Editing a minibinder against an archaeal HEPN domain protein

The target was a HEPN domain-containing protein from a Nitrososphaeria archaeon.

Target sequence: MSLFKEFARSYIREALRDLKRAENMLKAEDYPASIFFSQQCVEKAVKAMLEVKGEYVYNHGPRLAGYFLKTFQEDWRRGFDKILEALEKLQEYYTRSRYPFIIDEKVIEPSQYIPKEKAEKAIKLAEEAFLEAKRYLEDEGVRIEDH

Starting binder sequence: RRRRTAAEEEEAKARRQLKIIIYDAMNLYEDVAEENGIDVYSNDGDALGLRFYYYDLLDYTDEDNPDVTLEEAYEAAVDFVLEVRRQVEKILAQ

A model of the two together, with the target as the first chain:
Amino acid sequence: MSLFKEFARSYIREALRDLKRAENMLKAEDYPASIFFSQQCVEKAVKAMLEVKGEYVYNHGPRLAGYFLKTFQEDWRRGFDKILEALEKLQEYYTRSRYPFIIDEKVIEPSQYIPKEKAEKAIKLAEEAFLEAKRYLEDEGVRIEDH
Amino acid sequence: RRRRTAAEEEEAKARRQLKIIIYDAMNLYEDVAEENGIDVYSNDGDALGLRFYYYDLLDYTDEDNPDVTLEEAYEAAVDFVLEVRRQVEKILAQ
């Protein structure tokens, strides 16, 4: 297996670990931590797919989403709609899950911004994106588990 | 799940191309801001405001948003590009 495919396998394994962390944090009622790990799951799943294409990406947010869309636009699969949706809807939680911010001269904390419902939706988005990324990787000869 | 028609697939592709325009504009802002010592993940001020505008725009232009036509999505993306240009020019003028 090429080094790119080995890295892709490592990334998708870490994405699965982050999804499980998100589930554990939801059970612990730590909704900001749960949504953060959902966001991280999607980011790592996308980076795994980009590794298969020989792309190494450090970025987040619009850079990562842009690389994903530009790389796959000519071979777009219907399931990639779920991956793009998760990337876009979760990208704000890269910071909003971890740092307070100011709106209308009021400090908003992550726990005030992120109720249980947002965390639950984020896990569902992350799980769907993860499964589509895993399916793509399997088609390209990359599996989470050895046969 | 119902299959998309050829027309629906063509529109979805057009909306994905529109997202590239939005991402590229935001990337330009982030590049200029970083080169000029502005934290692109600021918790207040113009940087925060532009980042929320960007998030709201992505929701508004989404291909599954039934309330927004492709023309309306395009017009919103152009408005965002113009706002990014205004903020970039402001940064470069300081």

All structures and binding changes described here were computed predictions, not measurements.

The first design combined V40->I and R51->F. In the binder, V40 had no steady target contact, and R51 on helix 2 grazed target P62. Versus the running best, here the starting binder, the pair was predicted to bind far worse. F51 lay against target E92 and R96, while binder Y23 and N27 lost their packing with target P62. The new ring may have shifted the interface, though its effect was not isolated.

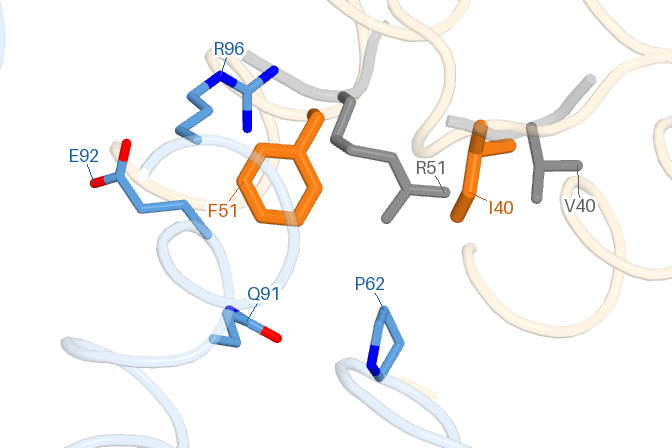
R51->F and V40->I with target P62, Q91, E92 and R96; old side chains are gray, new ones orange and target residues blue. These views use one predicted model apiece and draw its polar contacts as dashes; the text goes by what most predictions agree on, which may be fewer bonds.

G45->E and L48->I both fell on helix 2, where G45 had no steady partner and L48 rested on target F101. Carrying these edits, the binder formed a predicted interaction that roughly matched that of the running best, and neither was kept. E45 found no partner, and I48 only brushed target R96 and I102. The lost F101 contact apparently cost little here.

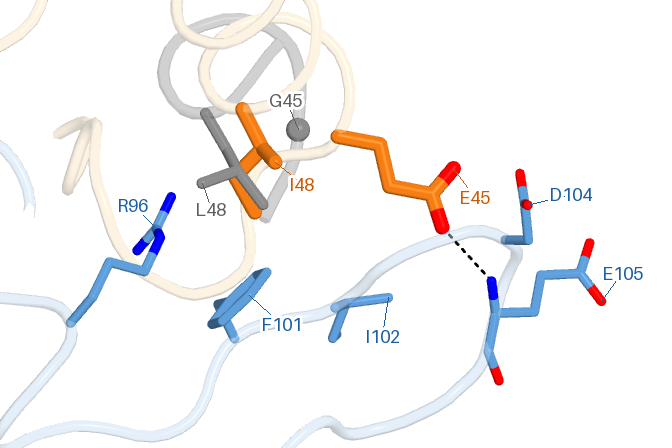
L48->I and G45->E with target R96, F101, I102 and E105.

The next design paired Y55->N with E75->Q. Y55 on helix 2 had packed against target Q91 and E92, whereas E75 on helix 3 had no lasting contact. In summary, the prediction was a large setback. The binder could no longer be placed reliably, probably because asparagine could not replace the broad surface of the tyrosine ring.

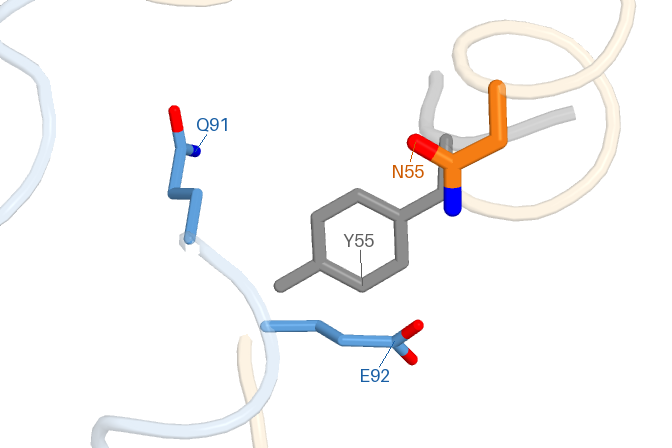
Y55->N with target Q91 and E92.

N27->Q and D31->E lengthened two helix 1 side chains. N27 had touched target P62 and R63 and hydrogen-bonded to the R63 backbone, while D31 formed a salt bridge with that arginine. The edits weakened predicted binding. Both new residues made only glancing contact, suggesting that side-chain length mattered here even when the chemistry was conserved.

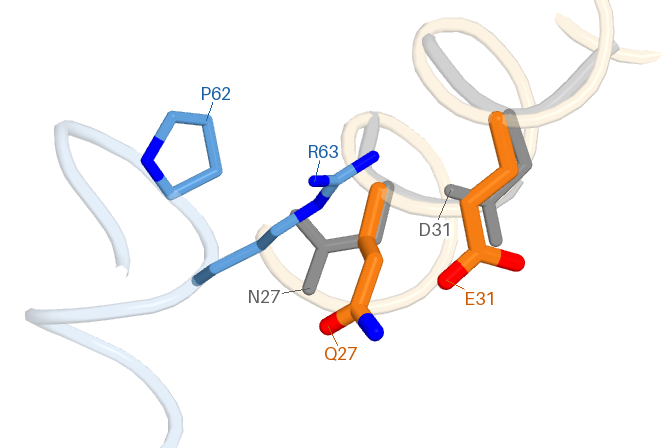
N27->Q and D31->E with target P62 and R63.

Also on helix 1, I20->E replaced a residue lying against target L69 and K70, and E30->W replaced a salt-bridge partner of target R63. The pair appeared highly detrimental to predicted binding. No dependable binding position emerged. Putting a charge against leucine and removing an ion pair were both plausible causes.

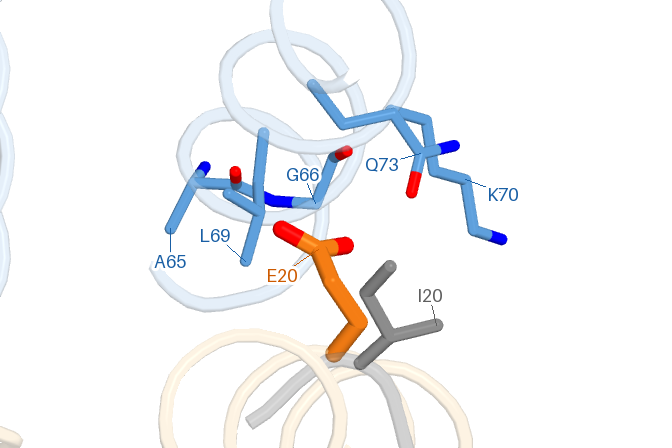
I20->E, overlaid on the earlier design's pose, with target L69, K70 and Q73.

Another design combined N27->D, N43->S and L48->I. N27 had contacted target P62 and R63, and L48 target F101. The binder's loop residue N43 had also touched F101 and hydrogen-bonded to the target backbone at P100 and I102. Versus the running best, the design was expected to bind far worse. D27 gained a salt bridge with target R63, but S43 merely packed against target I102, and I48 made little contact. The lost backbone hydrogen bonds may have outweighed the new charge pair.

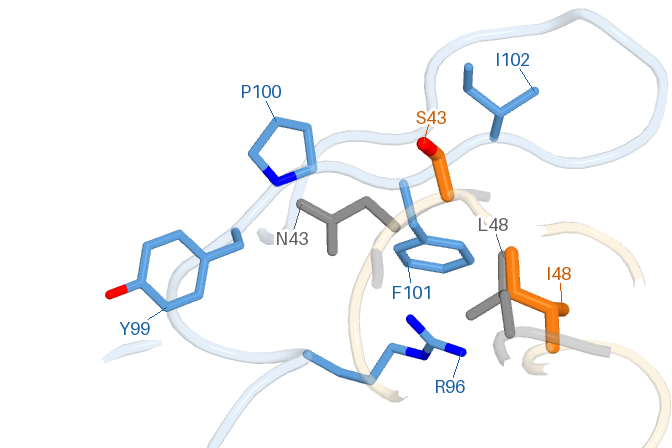
N43->S and L48->I with target P100, F101 and I102.

R1->Q, S42->T and Y54->M came next. The binder's terminal R1 had sat near the like charge of target R78, and S42, in a loop, had no steady partner. Y54 on helix 2 had packed against target P62 and Q91, hydrogen-bonding to the latter. Carrying these edits, the binder formed a stronger predicted interaction and became the running best. Q1 packed against target R78, T42 grazed R96, and M54 retained the P62 contact, while binder Y23 took over hydrogen bonding to target Q91. Reduced repulsion or the rearranged hydrogen bond may have helped, but no edit could be credited alone.

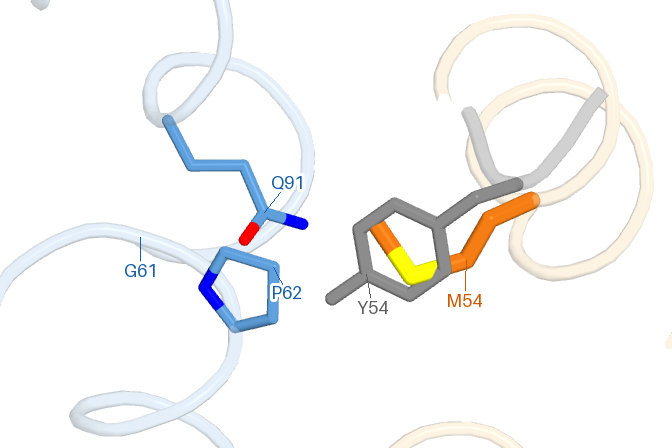
Y54->M with target G61, P62 and Q91.

On this new background, R2->V was paired with F52->V. The backbone of R2 had hydrogen-bonded to target R78, and F52 on helix 2 had met target F101. The edits weakened modelled binding. V2 preserved the backbone bond, but V52 and binder L48 both lost their packing with F101. Valine was probably too short to maintain this hydrophobic cluster.

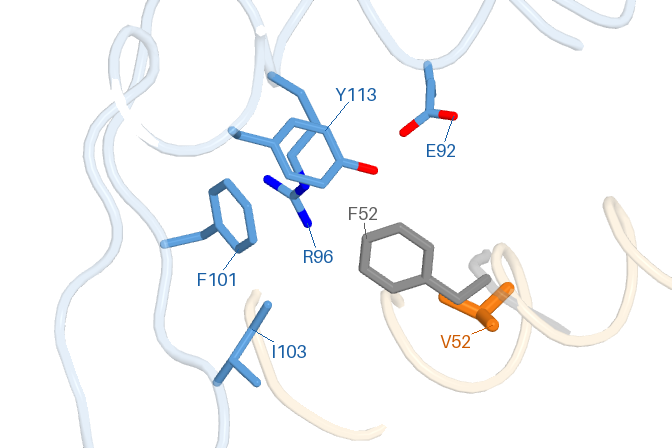
F52->V with target R96, F101, I103 and Y113.

E9->W and E30->Q removed two helix 1 acids, the first without a steady partner and the second paired with target R63. The edits appeared detrimental to computed binding. W9 reached target R78, but binder R2 lost its hydrogen bond there, and Q30 only skimmed target P62 and R63. Together with the earlier E30->W design, this suggested a preference for negative charge at position 30.

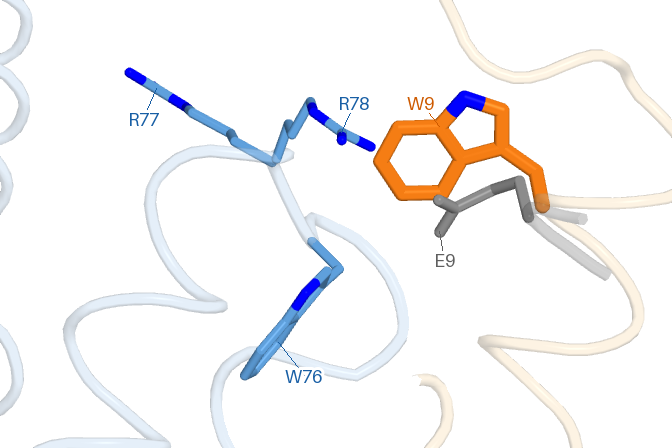
E9->W with target W76, R77 and R78.

R16->L, K19->Y and N43->M were then combined. On helix 1, R16 had lain against target L69 and W76, and K19 had formed a salt bridge with target E88. N43 had hydrogen-bonded to target R96, P100 and I102. This combination appeared severely detrimental to predicted binding. No reliable complex was obtained, and with three contact sites altered, the cause could not be assigned to one.

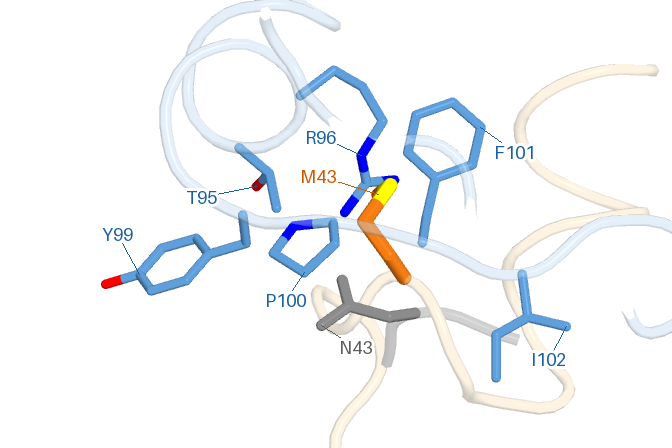
N43->M, overlaid on the earlier design's pose, with target R96, P100, F101 and I102.

R16->L was also tried with R4->Q. R16 had covered target L69 and W76, while R4, in the binder's opening loop, had touched target R78 and formed a salt bridge with D81. Versus the running best, this pair was predicted to bind far worse. The binder's placement was again uncertain. The shared edit suggested that leucine lacked the reach or charge needed at position 16, although losing R4 could also have mattered.

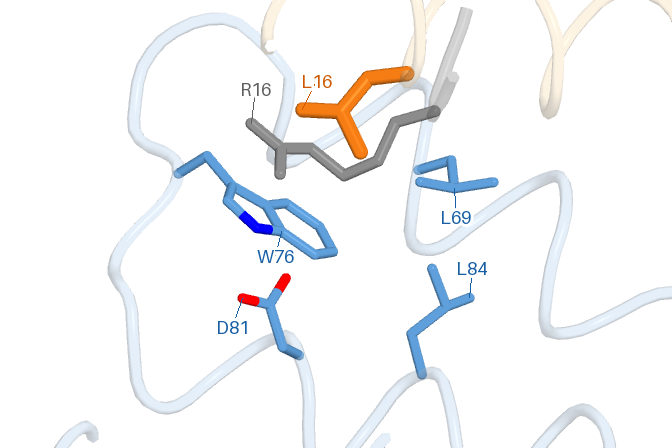
R16->L with target L69, W76 and D81.

G45->E returned alongside R85->K on helix 3. Neither original residue had a steady target contact. In summary, the prediction was an improvement, and both edits entered the running best. E45 just reached target I102 and K85 had no partner, while some packing with target F101 and P62 was lost elsewhere. These contacts did not explain the gain.

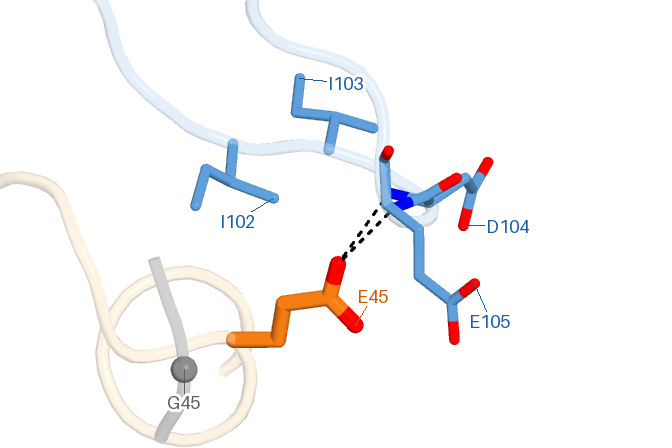
G45->E with target I102, I103, D104 and E105.

The next edits were R16->P and E63->Q. R16 still rested on target L69 and W76, and the binder's loop residue E63 lay near the like charge of target D81. The edits greatly weakened predicted binding, leaving no trustworthy arrangement of the complex. Proline probably both removed the arginine's packing and disturbed helix 1, overwhelming any relief of repulsion.

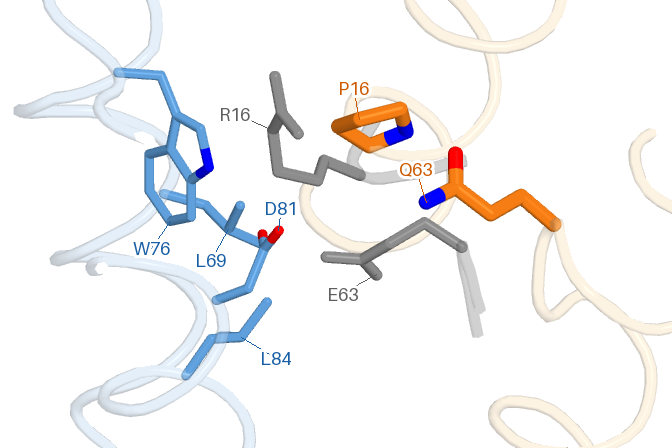
R16->P and E63->Q with target L69, W76 and D81.

K13->S was combined with Y55->N. K13 on helix 1 had formed a salt bridge with target E74, and Y55 had covered target Q91 and E92. The pair weakened computed binding. S13 had no steady contact, N55 scarcely reached Q91, and binder Y23 lost its hydrogen bond to that residue. This again pointed to the value of the tyrosine ring, though the missing salt bridge may have contributed.

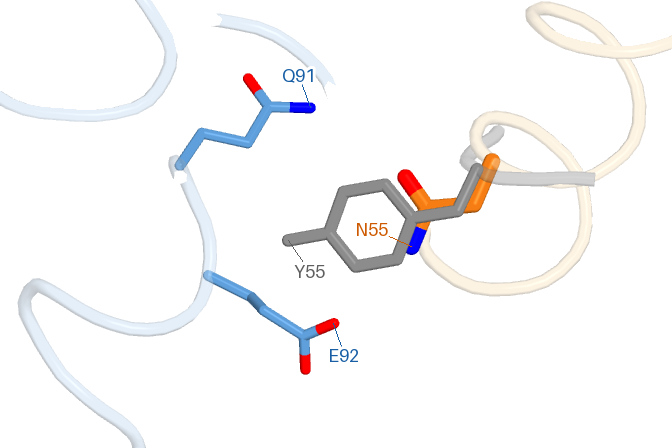
Y55->N with target Q91 and E92.

R3->P was paired with L48->I. R3, in the opening loop, had no steady partner, and L48 by now only grazed target R96, F101 and I102. The edits appeared beneficial to predicted binding and were kept. Binder I48 and F52 both packed against target F101, while binder Y23 and E45 gained packing with target Q91 and E105, respectively. Since L48->I had appeared earlier in designs that did not improve, the gain may have depended on the changed background or on P3.

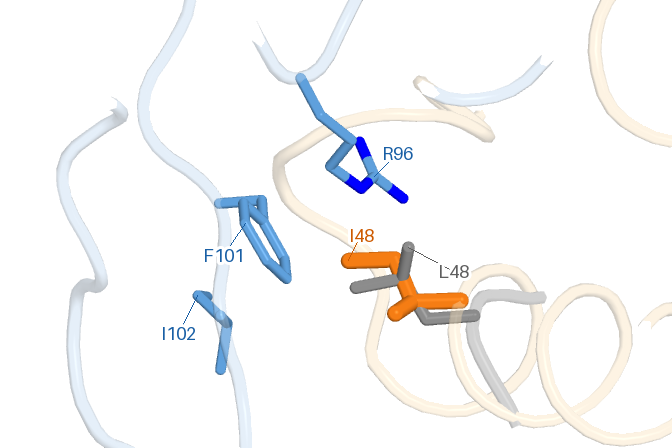
L48->I with target R96, F101 and I102.

This design was the overall best and was predicted to bind far better than the start. It carried R1->Q, R3->P, S42->T, G45->E, L48->I, Y54->M and R85->K.

Final binder sequence: QRPRTAAEEEEAKARRQLKIIIYDAMNLYEDVAEENGIDVYTNDEDAIGLRFYMYDLLDYTDEDNPDVTLEEAYEAAVDFVLEVKRQVEKILAQ

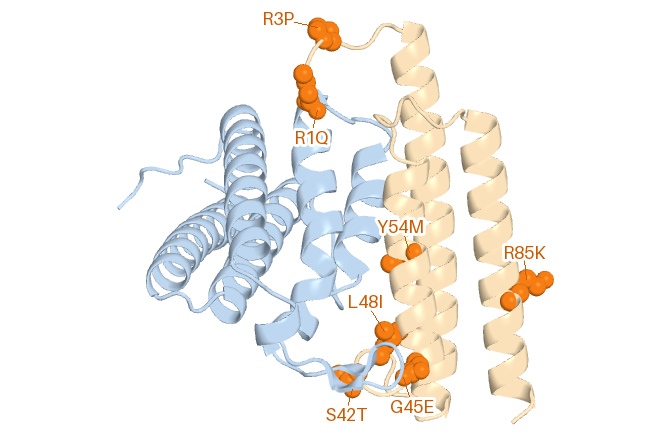
The final complex, with the target pale blue, the binder pale orange and side chains that differ from the start as orange spheres.

The predictions favored a binder whose helix 1 combined packing with complementary charges. Long R16, hydrophobic I20 and aromatic Y23 gathered around target L69. Binder K13 and K19 paired with target E74 and E88, binder D24 with target K70, and the binder acids E30 and D31 with target R63. On helix 2, the favored arrangement placed aromatic Y55 against target Q91 and E92, and hydrophobic I48 and aromatic F52 against target F101. A neutral first residue near target R78 also accompanied a gain.

The predictions disfavored designs that replaced R16, put a charge at position 20, neutralized E30, shrank F52 or Y55, or exchanged the binder asparagines at 27 and 43. Because every design combined edits, these preferences remained inferences, and an added contact often failed to make up for those it displaced.